The surface this nanobody covered on LigB, an aromatic ring-opening dioxygenase from Mycobacteriales, consisted mostly of helices and loops, with nonpolar side chains lying next to exposed backbone.

Target: MLTAAAFVPSPPLLVPELTGLAVSETDDLRGAVLEVGRSLSGAAEWVVVGAETAEQTVPSTARGTFLGFGVDVTVQLGPEAAGEPDPALALTALVAGWIRDRTAPGTHVTTHVVAADADAAHCADLGRDLRAELDRDDLPRALLVVADGATTLTAKAPGAYDPRSEEVEAALAAALGAGDTEVLTALDPDLCSDIKLTGRAAWHVLAATLGARPRSASVTYSAAPYGVGYHVGIWTP

Starting nanobody: QVQLQESGGGLVQAGGSLRLSCAASGSIADFIAVTWYRQAPGKQREWVATMRGDGKTFYASSVEGRFTLSRDNAKNTVYLQMNSLKPEDTAVYYCNLLKEDYQYWGQGTQVTVSS

Predicted starting complex, target first:
């Protein structure tokens, strides 16, 4: 049974070992992300969604490491996770595992990566399937979305500046704060592709998984410190 | 905005050598990490090697001692020297650059090692 939905951004800089002496600049973001993990720690399972190049599923038996980003910080996706930590594990799963290990080490994490270019119909189908998975019995389960906003919000942003991203990002932030699943569903795939809103498919899946507006919504972090939209919050179905 | 282009792939006999290049359209002097991955048909993507911005390198056990990372900041390029190549090294090789908070990917270069 779905008891909470949450969202966090995907940047590897969440891992303090990657930031070195500049770790204080990400303290607020990291603190908000870890508070999400604590808020979800009552769930027996986290069903995680992110958008990356290729569709895949990562089971709770997997282990990973941020060594592919230059630091050997290991993560587990469940208490029975085994084998060598995989440096090529999907970033969505690495972020979820990093949160899990620090806030809810008894929790099982199953990760669904949707293709970042998936059309709206596919995202809607996946969201319905994930809702059925979340509701398959009475065990408390959380949905965790690992997704960014636009990557084109400033001249220094990795996608460079695109002025169309400001209005879209403001609408995304407002929708997340209001629990407005209709605005999320209405995110245009072509425009989001143009402004490099890389999390668009995951936002579509969030809206489709909820189906209706949540009973409450809370956003604890919303900013673009590197020209990439980062949003952290919790929805109560 | 950074674009990456891999090159240097091709067909080589087992025991041969290739040098892959990952050329960036902008400065790489301040990257956090550069990583090579590879993917053979029908297999999962595999981590190969990582170079940190401070020059420290890490290698998968399957390539350690045979593959060497290096960089040329003047050319904005990272190299993967591949020696003693085996048929098992056959894959598309992808370069990943982590700079600031963002990952950049190349399109890949094919390496084929014949027995």
């Amino acid at each position: 049974m779905l008891t909470a939905a949450a969202f966090v951004p995907s940047p590897p800089l969440l891992v303090p070992e990657l930031t070195g002496l500049a770790v204080s600049e990400t303290d607020d973001l990291r603190g908000a992300v870890l508070e999400v993990g604590r808020s979800l720690s009552g769930a027996a399972e986290w069903v995680v969604v992110g958008a990356e190049t290729a569709e895949q599923t990562v089971p709770s038996t997997a282990r990973g490491t941020f060594l592919g980003f230059g630091v050997d910080v290991t993560v587990q996706l469940g208490p029975e996770a085994a084998g060598e930590p995989d440096p090529a594990l999907a970033l969505t799963a690495l972020v979820a595992g990093w949160i899990r290990d620090r806030t809810a080490p008894g929790t099982h994490v199953t990760t669904h990566v949707v293709a970042a270019d998936a059309d709206a119909a596919h995202c809607a189908d996946l969201g319905r399937d994930l809702r059925a998975e979340l509701d398959r019995d009475d065990l408390p389960r959380a949905l965790l979305v690992v997704a960014d906003g636009a990557t084109t919000l400033t001249a220094k942003a990795p996608g460079a500046y695109d002025p169309r991203s400001e209005e879209v990002e403001a609408a995304l932030a407002a929708a997340l704060g209001a629990g407005d699943t209709e605005v999320l569903t209405a995110l245009d795939p072509d425009l989001c592709s143009d402004i490099k809103l890389t999390g668009r498919a995951a936002w579509h899946v969030l809206a489709a998984t909820l189906g209706a507006r949540p009973r409450s919504a809370s956003v604890t972090y919303s900013a673009a410190p590197y020209g990439v939209g980062y949003h952290v919050g919790i929805w109560t179905p | 905005q950074v674009q990456l282009q891999e090159s240097g792939g091709g067909l080589v006999q087992a025991g041969g050598s290739l040098r892959l290049s990952c050329a960036a359209s902008g400065s790489i002097a301040d990257f956090i990490a550069v990583t090579w991955y590879r993917q053979a048909p029908g297999k999962q993507r595999e981590w190969v090697a990582t170079m940190r911005g401070d020059g420290k390198t890490f290698y998968a056990s399957s390539v350690e001692g045979r593959f060497t990372l290096s960089r040329d900041n003047a050319k904005n390029t990272v190299y993967l020297q591949m020696n003693s190549l085996k048929p098992e090294d056959t894959a598309v090789y992808y370069c990943n650059l982590l700079k600031e908070d963002y990952q950049y990917w190349g399109q890949g270069t094919q390496v084929t090692v014949s027995s």

All structures and binding outcomes here were computed predictions, and none was measured in the lab. Numbering is sequential along each chain, with no antibody scheme. Each step changed the best nanobody so far, which I call the template.

The first step, Glu100Met in CDR3, was flagged as a predicted affinity gain. Glutamate had made no steady contact, whereas methionine rested against the target's Thr19, Ala22 and Tyr226. A flexible, uncharged side chain probably suited those methyl groups and that ring better. Met100 went into the template.

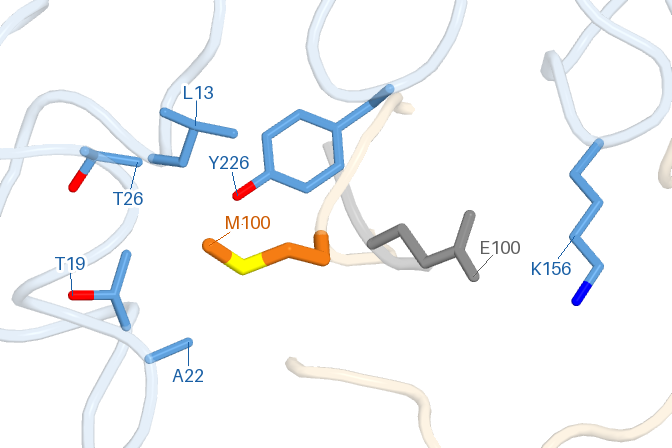
Glu100Met, with the old side chain gray, the new one orange and target residues, including Thr19, Ala22 and Tyr226, blue. Throughout, dashed lines are the polar contacts of just the one model drawn; only those that persist from model to model count as bonds in the text.

Applied to the template, Tyr104His in CDR3 was predicted to disfavor binding. Tyrosine had lain against target Pro158, which histidine only grazed. Proline pairs well with aromatic faces, and the smaller, more polar ring presumably covered it less well. Tyr104 stayed.

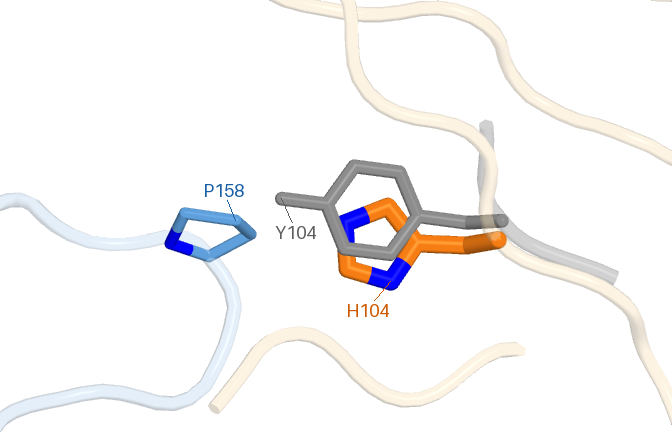
Tyr104His beside target Pro158.

Asp30Gly/Met100Glu yielded a binder expected to grip far less firmly than the template, and was dropped. CDR1 position 30 had no steady contact either way. Restoring glutamate gave up target Thr19, Ala22 and Tyr226, although binder Gln1 gained a backbone hydrogen bond with target Pro158. Losing methionine likely hurt, but the glycine's share could not be separated out.

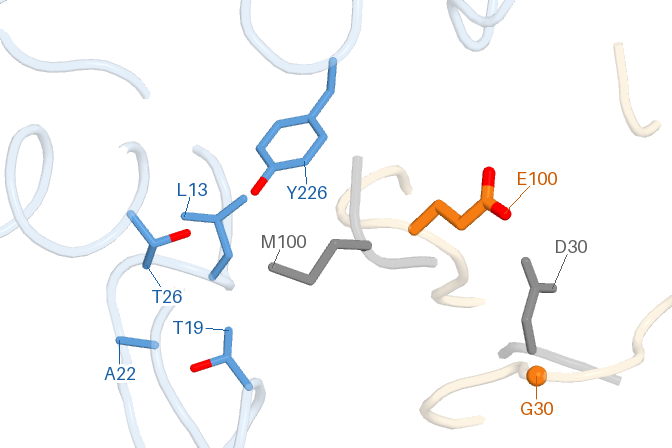
Asp30Gly/Met100Glu, with target Thr19, Ala22 and Tyr226.

When it came to Arg52Gln in CDR2, modelled binding got much worse, so arginine stayed. Both side chains touched target Gly70, and glutamine even added a hydrogen bond to its backbone. The contacts did not explain this loss, a reminder that an extra hydrogen bond guarantees nothing.

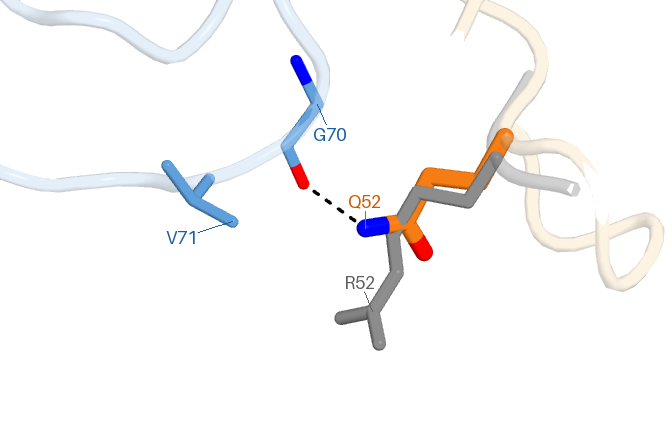
Arg52Gln near target Gly70 and Val71.

Arg52Met/Tyr104Leu, in CDR2 and CDR3, registered as a large predicted affinity loss and was discarded. The original residues had met target Gly70 and Pro158, respectively, but the variant could not be placed reliably, leaving no new contacts to read. Removing the charge, the ring or both may have been responsible.

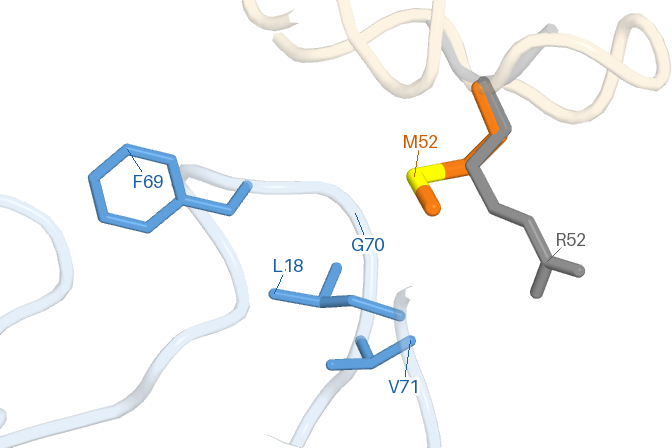
Arg52Met overlaid on the template's pose, near target Phe69, Gly70 and Val71.

Made on the same template, Phe58Leu/Met100Gly disfavored predicted binding and was not kept. In CDR2, Leu58 retained the contact with target Leu67 and added Gly70, while glycine in CDR3 lost everything methionine had touched. The missing methionine seemed the likelier cause, given the first step, though Phe58Leu was never tried alone.

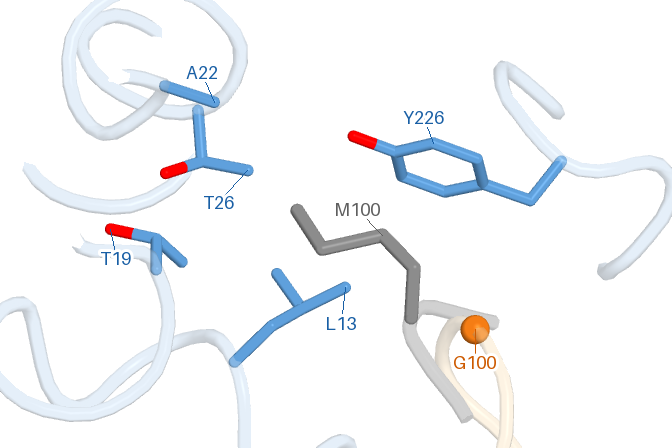
Met100Gly, with target Thr19, Ala22 and Tyr226.

Asp101Trp in CDR3 gave a binder predicted to hold on about as firmly as the template. Tryptophan kept aspartate's contact with target Tyr226 and also reached Leu13, but the binder's Met100 lost its own contact with that tyrosine. Gain and loss may have cancelled, and Asp101 remained.

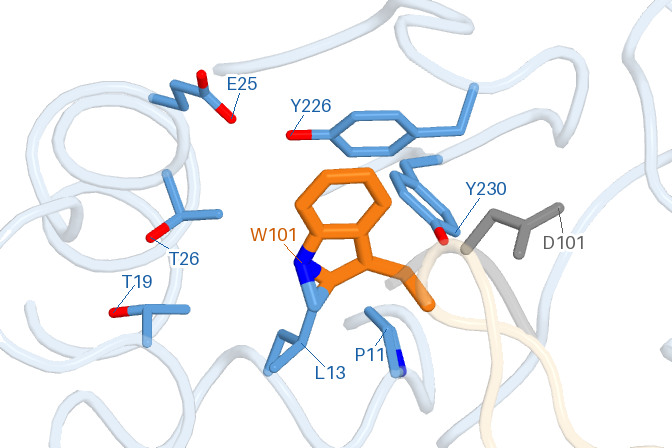
Asp101Trp among target Leu13, Tyr226 and Tyr230.

With Thr50Ile/Gln103Trp, computed binding fell sharply, and the template stood. Thr50 in CDR2 had hydrogen-bonded to the backbone of target Leu67, and Gln103 in CDR3 had leaned on target Phe69. No trustworthy pose emerged for the variant. Isoleucine lacks the hydroxyl for that bond and tryptophan may have been too bulky, but neither change was isolated.

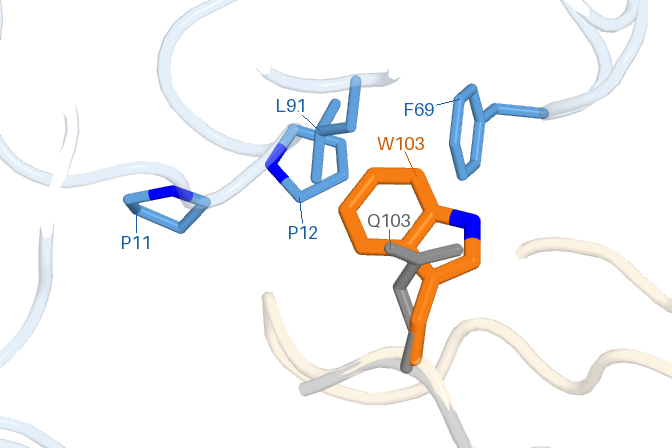
Gln103Trp overlaid on the template's pose, near target Pro12, Phe69 and Leu91.

Val34Ala in CDR1 came up as a predicted affinity gain and joined the template. Neither residue touched the target steadily, though binder Gln1 picked up a contact with target Ala160. The smaller side chain may have subtly shifted how the nanobody sat, but the contacts offered no direct explanation.

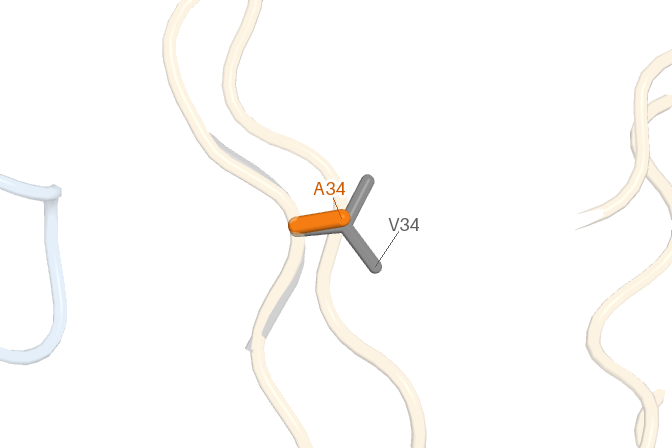
Val34Ala, with no target residue close enough to draw.

Added to that template, Phe31Met/Gln103Pro favored binding in the prediction, and both changes were carried forward. CDR1 position 31 had no steady contact before or after, while CDR3 position 103 switched from target Phe69 to Pro12. Proline may have stiffened the loop while offering a compact nonpolar surface, but the credit belonged to the pair.

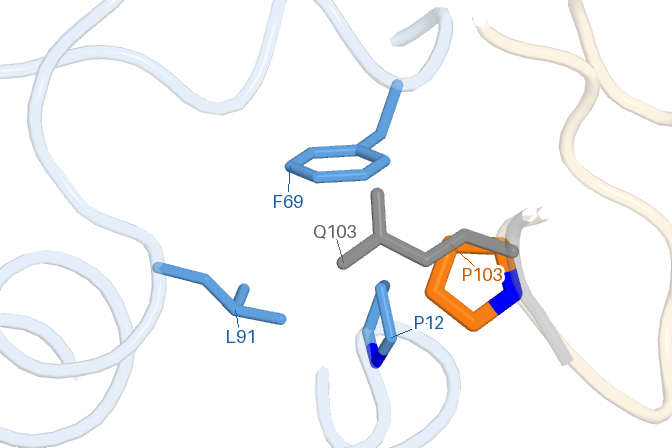
Gln103Pro, with target Pro12, Phe69 and Leu91.

Ala33Gly/Leu98Val produced a binder expected to grip less firmly, and was set aside. In CDR1, glycine lost target Phe69 and only brushed Gly70. In CDR3, valine kept target Phe69 but lost Pro12 and Leu18. Binder Ile32 gained contacts with target Leu18 and Gly70, and binder Thr50 traded its hydrogen bond to target Leu67 for simple packing. Trimming both side chains probably left this hydrophobic patch underfilled.

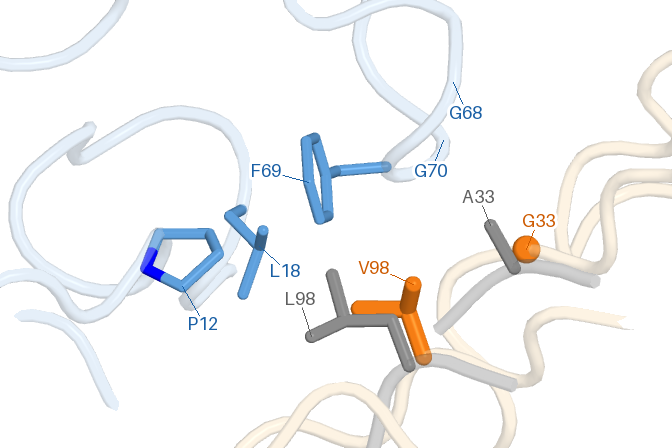
Ala33Gly/Leu98Val, with target Pro12, Leu18, Phe69 and Gly70.

As for Thr35Gln in CDR1, predicted binding got far worse, so threonine stayed. Glutamine still hydrogen-bonded to the backbone of target Gly68 but packed against Phe69 instead. Binder Thr50 moved its hydrogen bond from the target backbone at Leu67 to Gly68, while binder Trp47 and Met100 gained contacts with target Gly68 and Ala22, respectively. Despite those additions, the longer side chain may have upset a closely fitted arrangement.

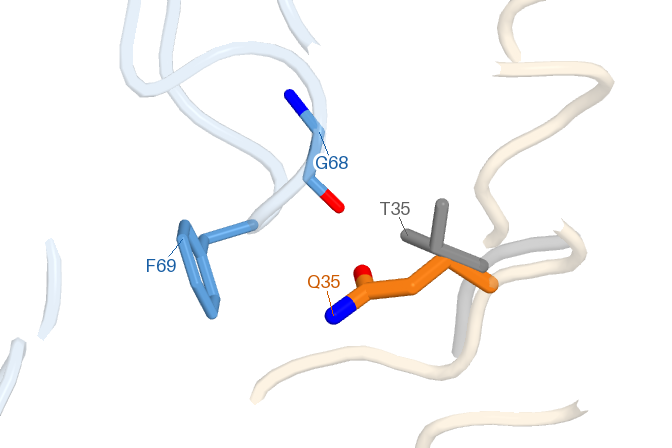
Thr35Gln beside target Gly68 and Phe69.

Arg52Phe/Pro103Trp, in CDR2 and CDR3, was flagged for a large predicted affinity loss and rejected. Arginine had touched target Gly70 and proline target Pro12, but the variant's placement was too uncertain to interpret. Either site may have been a poor fit for a large aromatic ring.

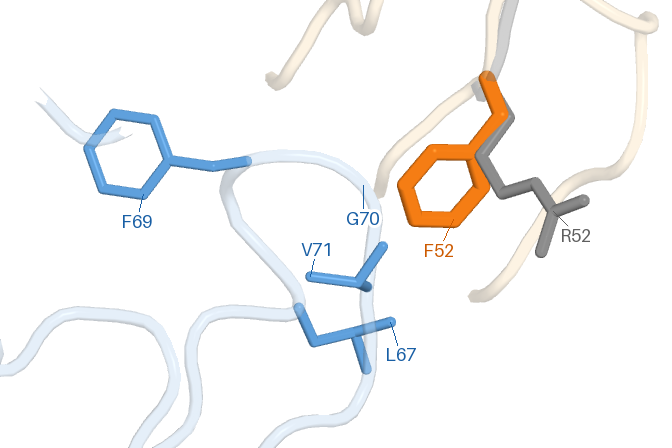
Arg52Phe overlaid on the template's pose, near target Leu67, Phe69 and Gly70.

Applied to the template, Tyr102Arg in CDR3 strongly disfavored modelled binding and was not adopted. Tyrosine had nestled against target Thr151 and Pro158, and with arginine no dependable binding pose was found. A flexible, charged side chain was probably a poor substitute for the ring there.

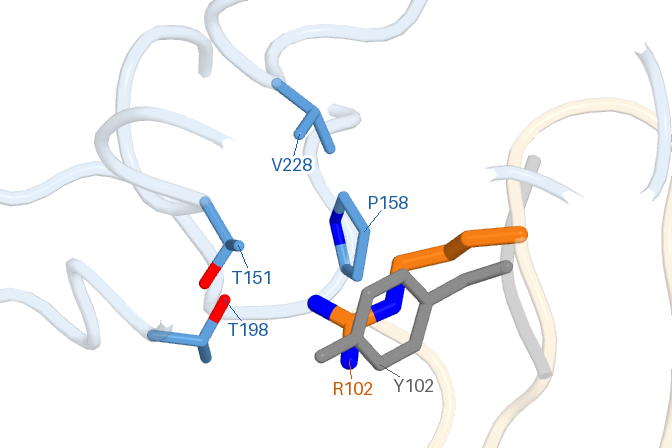
Tyr102Arg, with target Thr151, Pro158, Thr198 and Val228.

The best design overall carried Phe31Met/Val34Ala/Glu100Met/Gln103Pro. It was predicted to bind far better than the start, with a confidently modelled interface.

Final nanobody: QVQLQESGGGLVQAGGSLRLSCAASGSIADMIAATWYRQAPGKQREWVATMRGDGKTFYASSVEGRFTLSRDNAKNTVYLQMNSLKPEDTAVYYCNLLKMDYPYWGQGTQVTVSS

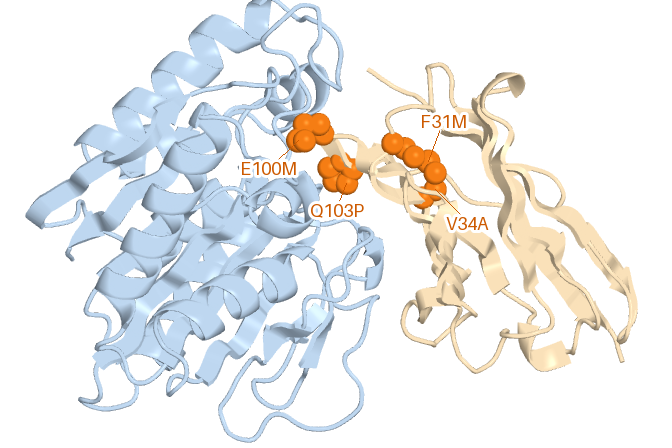
The final complex, with the target pale blue, the binder pale orange and side chains that differ from the start as orange spheres.

Taken together, the predictions favored a largely nonpolar CDR3: Leu98 against target Pro12, Leu18 and Phe69, Met100 against target Leu13, Thr19 and Tyr226, and the rings of Tyr102 and Tyr104 on target Pro158. They also favored a small Ala34 in the binder and, as a pair, Met31 with Pro103, while position 101 accepted aspartate or tryptophan.

Along the target's Leu67 to Gly70 stretch, the favored binders used short hydroxyl side chains, Thr35 and Thr50, to hydrogen-bond to the backbone, with Ala33, Arg52 and Phe58 packed alongside. Framework Tyr37, Arg45 and Trp47 covered target Leu67, Pro87 and Ala88 but were never varied. The predictions argued against glutamine at binder position 35, replacing Arg52 or either of those CDR3 tyrosines, and giving up Met100. On the weaker evidence of paired changes, they also discouraged shrinking positions 33 and 98, isoleucine at 50 and tryptophan at 103.